The target is a 3CxxC-type domain-containing protein from gobies (Gobiidae): DTMEWTPIFQSQASPYTQGDNWQLLFDDTIVEDQTAGWEQYIRRTVASFRCSLCKRTWPSNRVTVLFHFYLDNNTHQGTVKVRRYRQNCKRCTNAPMEQPRVRDENVAILMENLVKNIRKKCYHETFDEVPREYMGVEVDSPHEPAHCEAEINVSQCNVSKKHGTQHVCFLL

The starting design is a 66-residue minibinder: PVDFDFEGMSLFEQFFEAFFYAMNTNPGLIEEFFRQQGIDYDPDDIYFDDYSDDTKRAFIEFIQSQ

Predicted complex (target, then binder):
């Protein structure tokens, strides 16, 4: 089942945010280009979808989650904007794009990695730990532009070599 | 062996749980299972409703034995 993303985020972030107020908002309008002043963090995770038309269910280990985040040091307000990329049913004509359902254990890993990125970018911490990866299917070649772009940017990334932005690419 | 708590779950729900567990922990097991079954498996075209009850049961047992 799903758990609220905001409580998990705030629980994990609060020890490190020095009393700044942080909020997490879902915003499907953010895009993979850096918005002036905002940091970007992209991850892939495992999730499931259900077609609202035919009710079929499918999983995916190539679900992209985009984070934009920013700390306003003048007001002590931090904001995270989250976009979960949608998919639609391949069996229905004109199937609508569906929101992914991300299980609690996957959310926890996403938030752990996001908080590490906030600590590094907004609080200027340095640490040697490799971000915890959500285990997925090894991707041999992305066939979608978003996946290709993520892999190109990740030569400095940890174990999968998919991060400056902490990506892991997966084959569907 | 993997111990699932399937109380109150339909076969479809049990299959979903086992499949999702494998995707999260070792997706190669999914490929191995379908290879053993002689069923074509396309990770880009997975619809749970397309698998027979016998296939679902066999998959669950396979994952539990890992």

The site centres on target strand residues A47, S48 and R56 to S60, with the basic K90, R91 and R103 nearby. The binder meets it with helix 1 and a loop stretch from P43 to D50. Every structure here is predicted, and every verdict on binding is computed from those structures rather than measured. Each change is made on the current lead, which at first is the starting design.

## Design 1: N24W

Binder N24, in helix 1, rests against target V46. If you make N24W, predicted binding goes down, and the change is dropped. The tryptophan touches target I109 instead, and binder E17 ends up near the similarly charged target E105. The bulky ring may push the helix into a less favorable position.

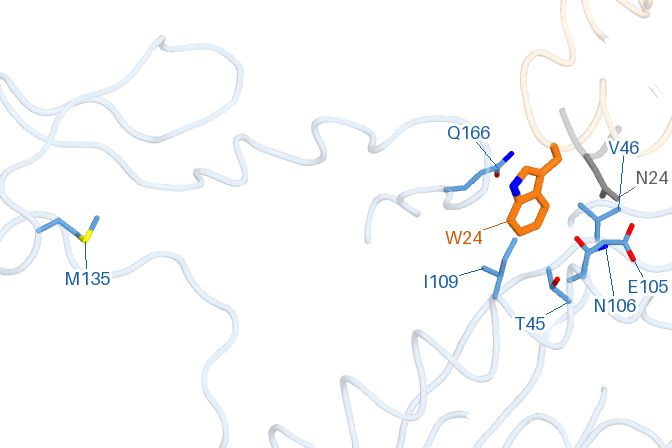
N24W near target V46, E105 and I109, with the old side chain gray, the new one orange and target residues blue. Throughout, dashed lines are the polar contacts of just the one model drawn; only those that persist from model to model count as bonds in the text.

## Design 2: F48S

Binder F48, in the loop, lies against target T57 and P59 and forms a backbone-to-backbone hydrogen bond with T57. Once F48S is introduced, the design is predicted to become a far weaker binder, so the current lead stands. No reliable bound arrangement emerges. Serine probably offers too little nonpolar surface to hold the loop on the target strand.

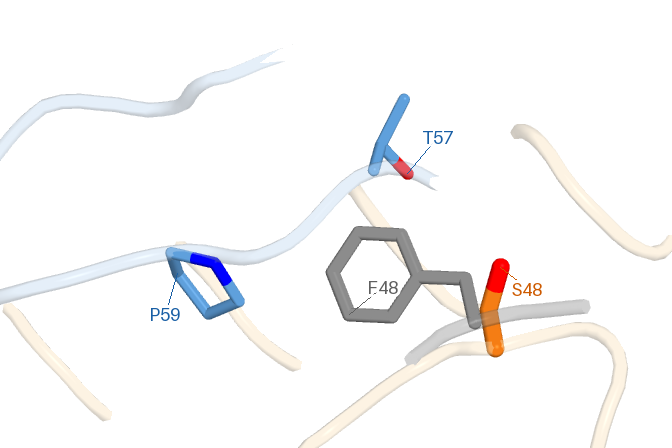
F48S beside target T57 and P59.

## Design 3: E17Q

Binder E17, in helix 1, forms a salt bridge with target R103. Binding-wise, the E17Q variant is predicted to be severely impaired, and it is set aside. The complex cannot be modelled with confidence. Glutamine keeps roughly the shape of glutamate without the charge, which suggests that the charge is what matters.

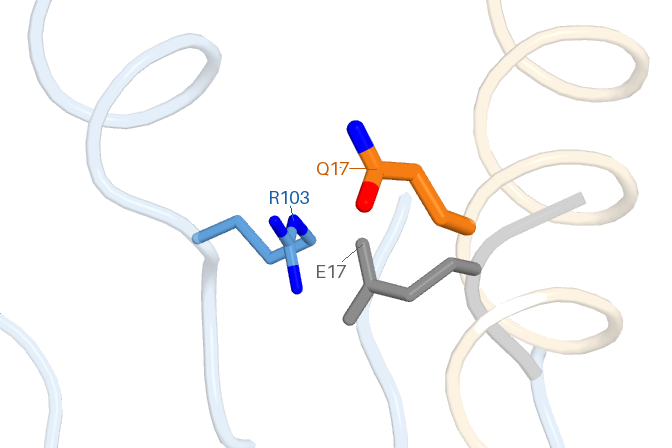
E17Q beside target R103.

## Design 4: F20Q

Binder F20, in helix 1, covers target V46, A47, S48 and R103. F20Q is likely a major setback for predicted binding, so F20 stays. The binder's placement becomes uncertain. A polar amide is presumably a poor substitute for a ring that shields nonpolar surface from water.

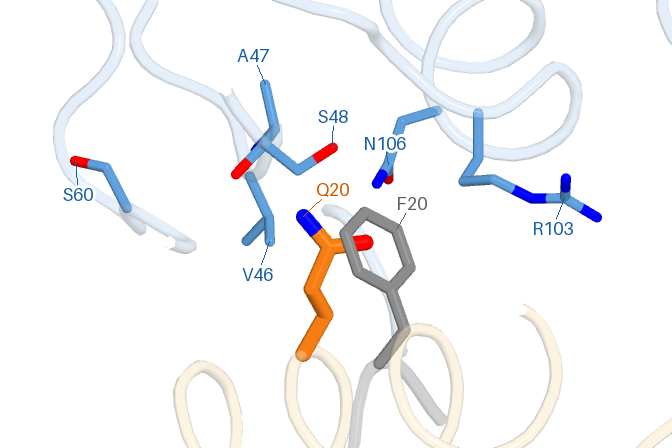
F20Q among target V46, A47, S48 and R103.

## Design 5: D44R

Binder D44, in the loop, forms a salt bridge with target R62, touches L172, and hydrogen-bonds through its backbone to K90 and L172. With D44R, computed binding comes out far weaker than for the current lead, which is retained. There is no trustworthy arrangement to inspect, but a positive charge near target R62 and K90 could be repelled.

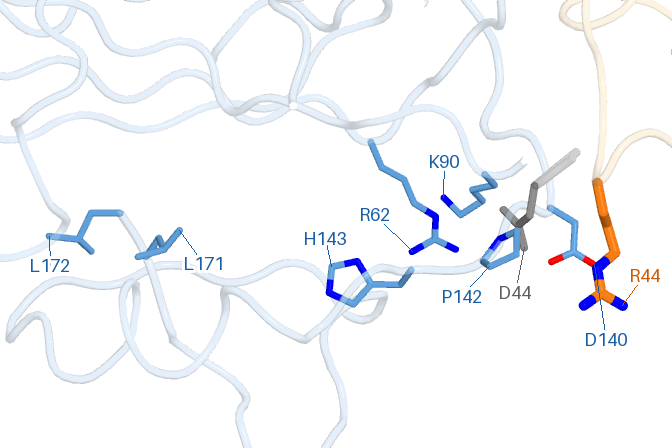
D44R near target R62, K90 and L172.

## Design 6: D44I

The same binder aspartate, the partner of target R62, now becomes isoleucine. After D44I, affinity is expected to fall sharply, and D44 is kept. Again the binder cannot be placed reliably. Since a neutral replacement also does badly, repulsion cannot be the whole explanation; the aspartate's charge or its influence on loop shape may matter.

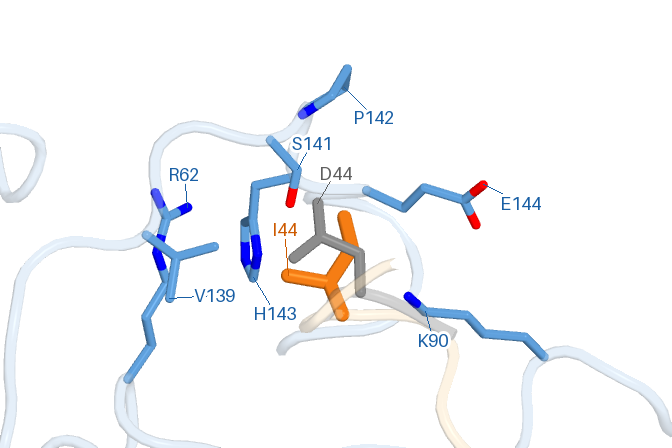
D44I near target R62, K90 and P142.

## Design 7: F48L

Leucine replaces binder F48, the loop ring lying against target T57 and P59. If you make F48L, predicted binding goes up greatly, and this design becomes the current lead. L48 keeps the backbone hydrogen bond to target T57 and the contact with P59, but no longer presses against T57. Read alongside F48S, this suggests that the position needs a substantial nonpolar side chain, and that leucine fits beside the strand more easily than a ring.

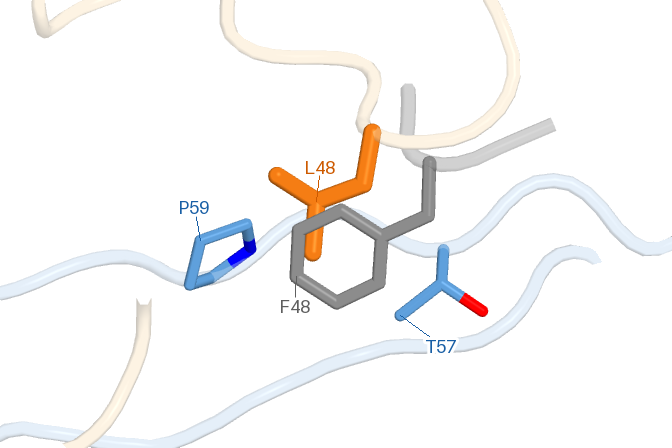
F48L beside target T57 and P59.

## Design 8: I46V

Binder I46, in the loop, leans on target P59. Once I46V is introduced, the design becomes a tighter binder in the prediction, and the current lead now carries F48L and I46V. Valine still reaches target P59, while binder D50 gains contact with target R56. Removing a carbon may let the loop settle better along the strand.

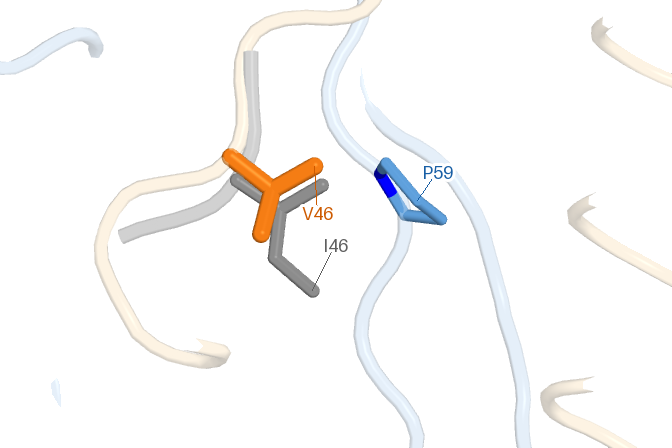
I46V beside target P59.

## Design 9: N24S

In the current lead, binder N24 touches target V46 and hydrogen-bonds to target N106. Binding-wise, the N24S variant is modelled as impaired, and it is not kept. Serine gives up those interactions and touches target Y134. With both a larger and a smaller residue doing worse, asparagine seems to have the reach and polarity this spot suits.

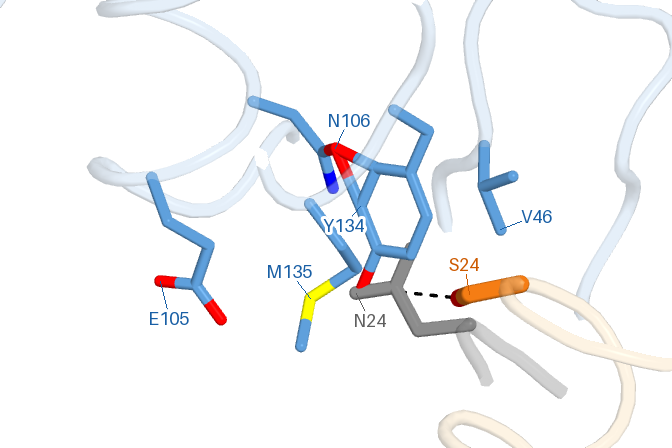
N24S near target V46, N106 and Y134.

## Design 10: M23L

Binder M23, in helix 1, nestles among target V46, P59, S60 and N61. M23L is likely a setback for computed binding, so methionine stays. Leucine touches the same residues, so the contacts do not explain the loss. Methionine's flexible, unbranched chain may simply fit more closely.

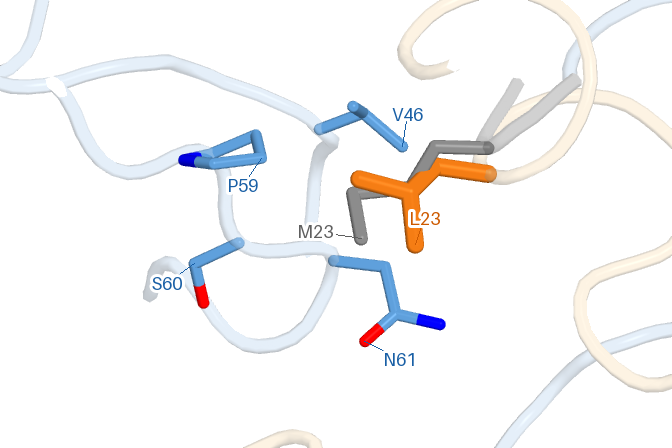
M23L among target V46, P59, S60 and N61.

## Design 11: E61D

Binder E61, in helix 3, has no persistent contact with the target. With E61D, predicted binding comes out about equal to that of the current lead, which is retained. Aspartate does not engage the target either, so shortening this side chain while keeping its charge probably matters little.

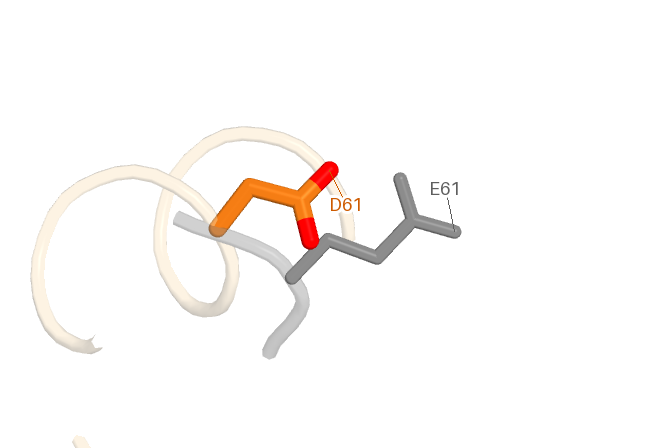
E61D, with no target residue close enough to draw.

## Design 12: F20L

In the current lead, binder F20 sits against target V46, A47 and R103. After F20L, affinity is expected to stay about where it is, and the change is not adopted. Leucine holds on to R103 alone. Elsewhere, binder T25 gains contact with target Y134, binder Y47 stops resting on target K90, and binder D50 loses its salt bridge to target R91. A smaller nonpolar residue appears adequate, perhaps because these shifts offset each other.

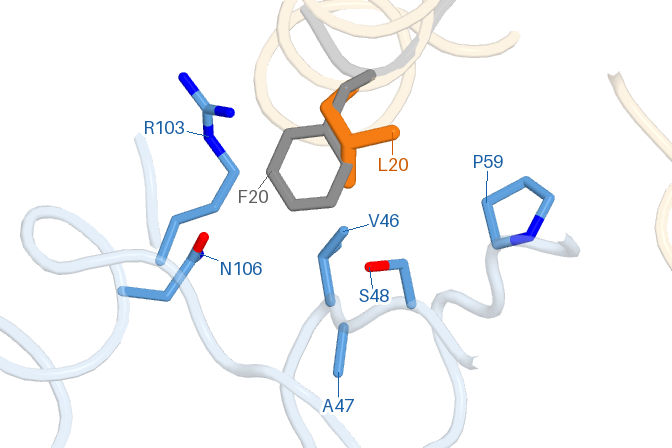
F20L near target V46, A47 and R103.

## Design 13: F20D

Aspartate now replaces the binder F20 ring that faces target V46, A47 and R103. If you make F20D, predicted binding goes down steeply, and the current lead stands. D20 touches target R103 and forms a salt bridge with it. Binder Y47 trades packing against target K90 for C89, and binder D50 no longer lies against target R56. The new ion pair apparently cannot repay the loss of nonpolar cover.

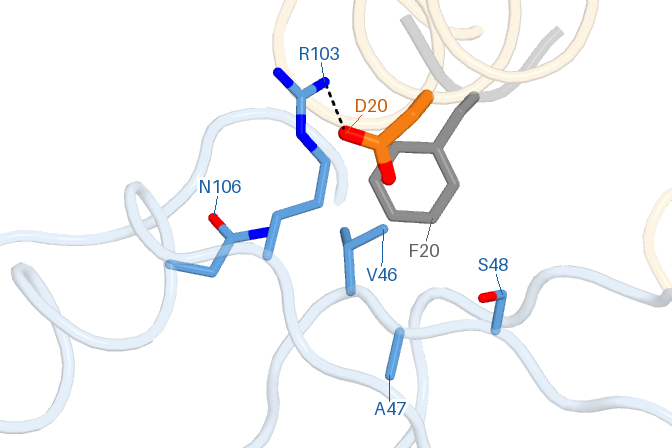
F20D near target V46, A47 and R103.

## Design 14: F20R

Arginine replaces binder F20, bringing a positive charge toward target V46, A47 and R103. Once F20R is introduced, the design is modelled as a much weaker binder, and it is discarded. R20 lies against target R103, putting like charges together. Repulsion probably contributes, but the glutamine, aspartate and leucine results point to a broader need for hydrophobicity here.

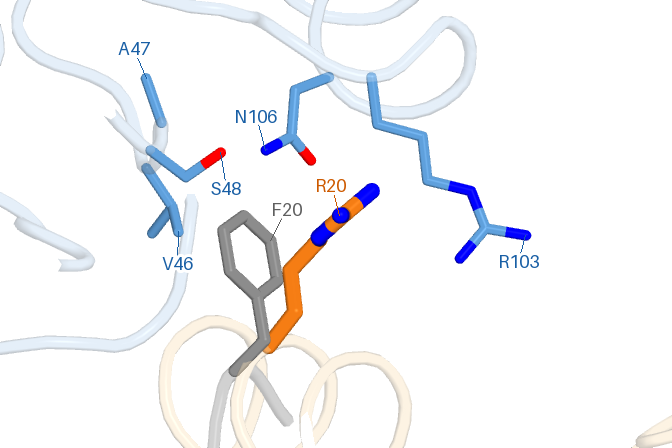
F20R near target V46, A47 and R103.

## Design 15: D45W

Binder D45, in the loop, forms a salt bridge with target R91. Binding-wise, the D45W variant is predicted to be heavily impaired, so D45 remains. Tryptophan rests on target K90, and the salt bridge is gone. On this basic patch, added bulk seems a poor exchange for a complementary charge.

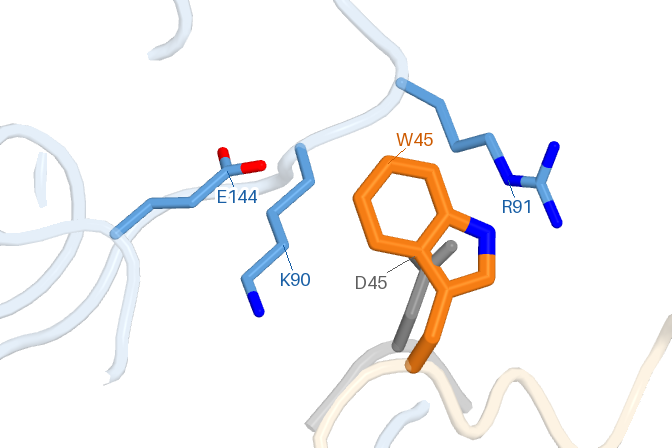
D45W near target K90 and R91.

## Design 16: L48V

Binder L48 touches target P59 and pairs its backbone with target T57. L48V is likely a large setback for predicted binding, and leucine is kept. Valine only grazes T57. Binder D49 loses its packing against target R56 and its hydrogen bond to the T57 backbone, while binder F16 shifts from target T57 to P59. A short side chain branching next to the backbone may be unable to keep the loop seated.

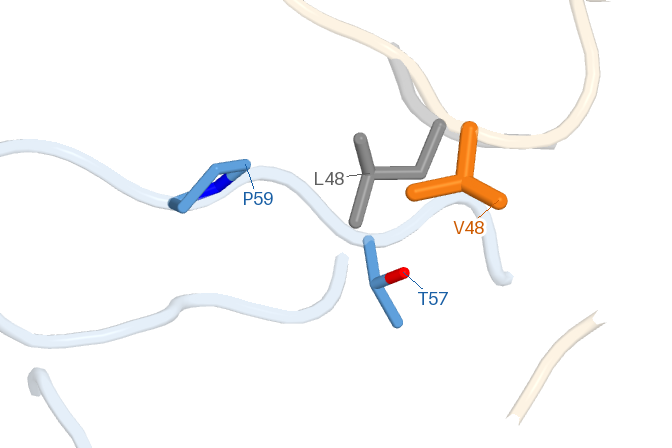
L48V beside target T57 and P59.

## The final design

The best design overall is design 8, which carries F48L and I46V. Its interface is modelled with confidence, and it is predicted to bind far better than the starting design.

Final sequence: PVDFDFEGMSLFEQFFEAFFYAMNTNPGLIEEFFRQQGIDYDPDDVYLDDYSDDTKRAFIEFIQSQ

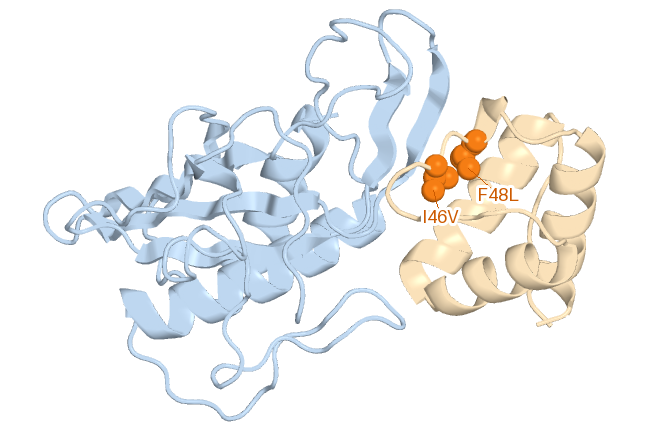
The whole final complex, with the target pale blue, the binder pale orange and the side chains changed by I46V and F48L as orange spheres.

## What this target wants

The predictions favor a binder that surrounds target P59 with well-fitted nonpolar side chains, here binder F19, M23, V46 and L48. Shape matters as well as hydrophobicity. At binder position 48, whose backbone pairs with target T57, leucine does far better than phenylalanine or valine, and serine is strongly disfavored. Valine is preferred to isoleucine at position 46, and methionine to leucine at 23.

On helix 1, the predictions favor phenylalanine or leucine at position 20, facing target R103, and asparagine at 24, within reach of target N106. Binder F16, F19, Y47, D49 and D50 also line the interface, but their preferences are untested.

Around the nonpolar contacts, the predictions favor acidic residues opposite the target's arginines, with binder E17 facing R103 and binder D45 facing R91. Aspartate is also preferred at position 44 in the starting design, although only its backbone hydrogen bond to target K90 persists in the final one. The changes to avoid are removing these acids, putting a polar or charged residue at position 20 even when it offers a salt bridge, and placing tryptophan at 24 or 45.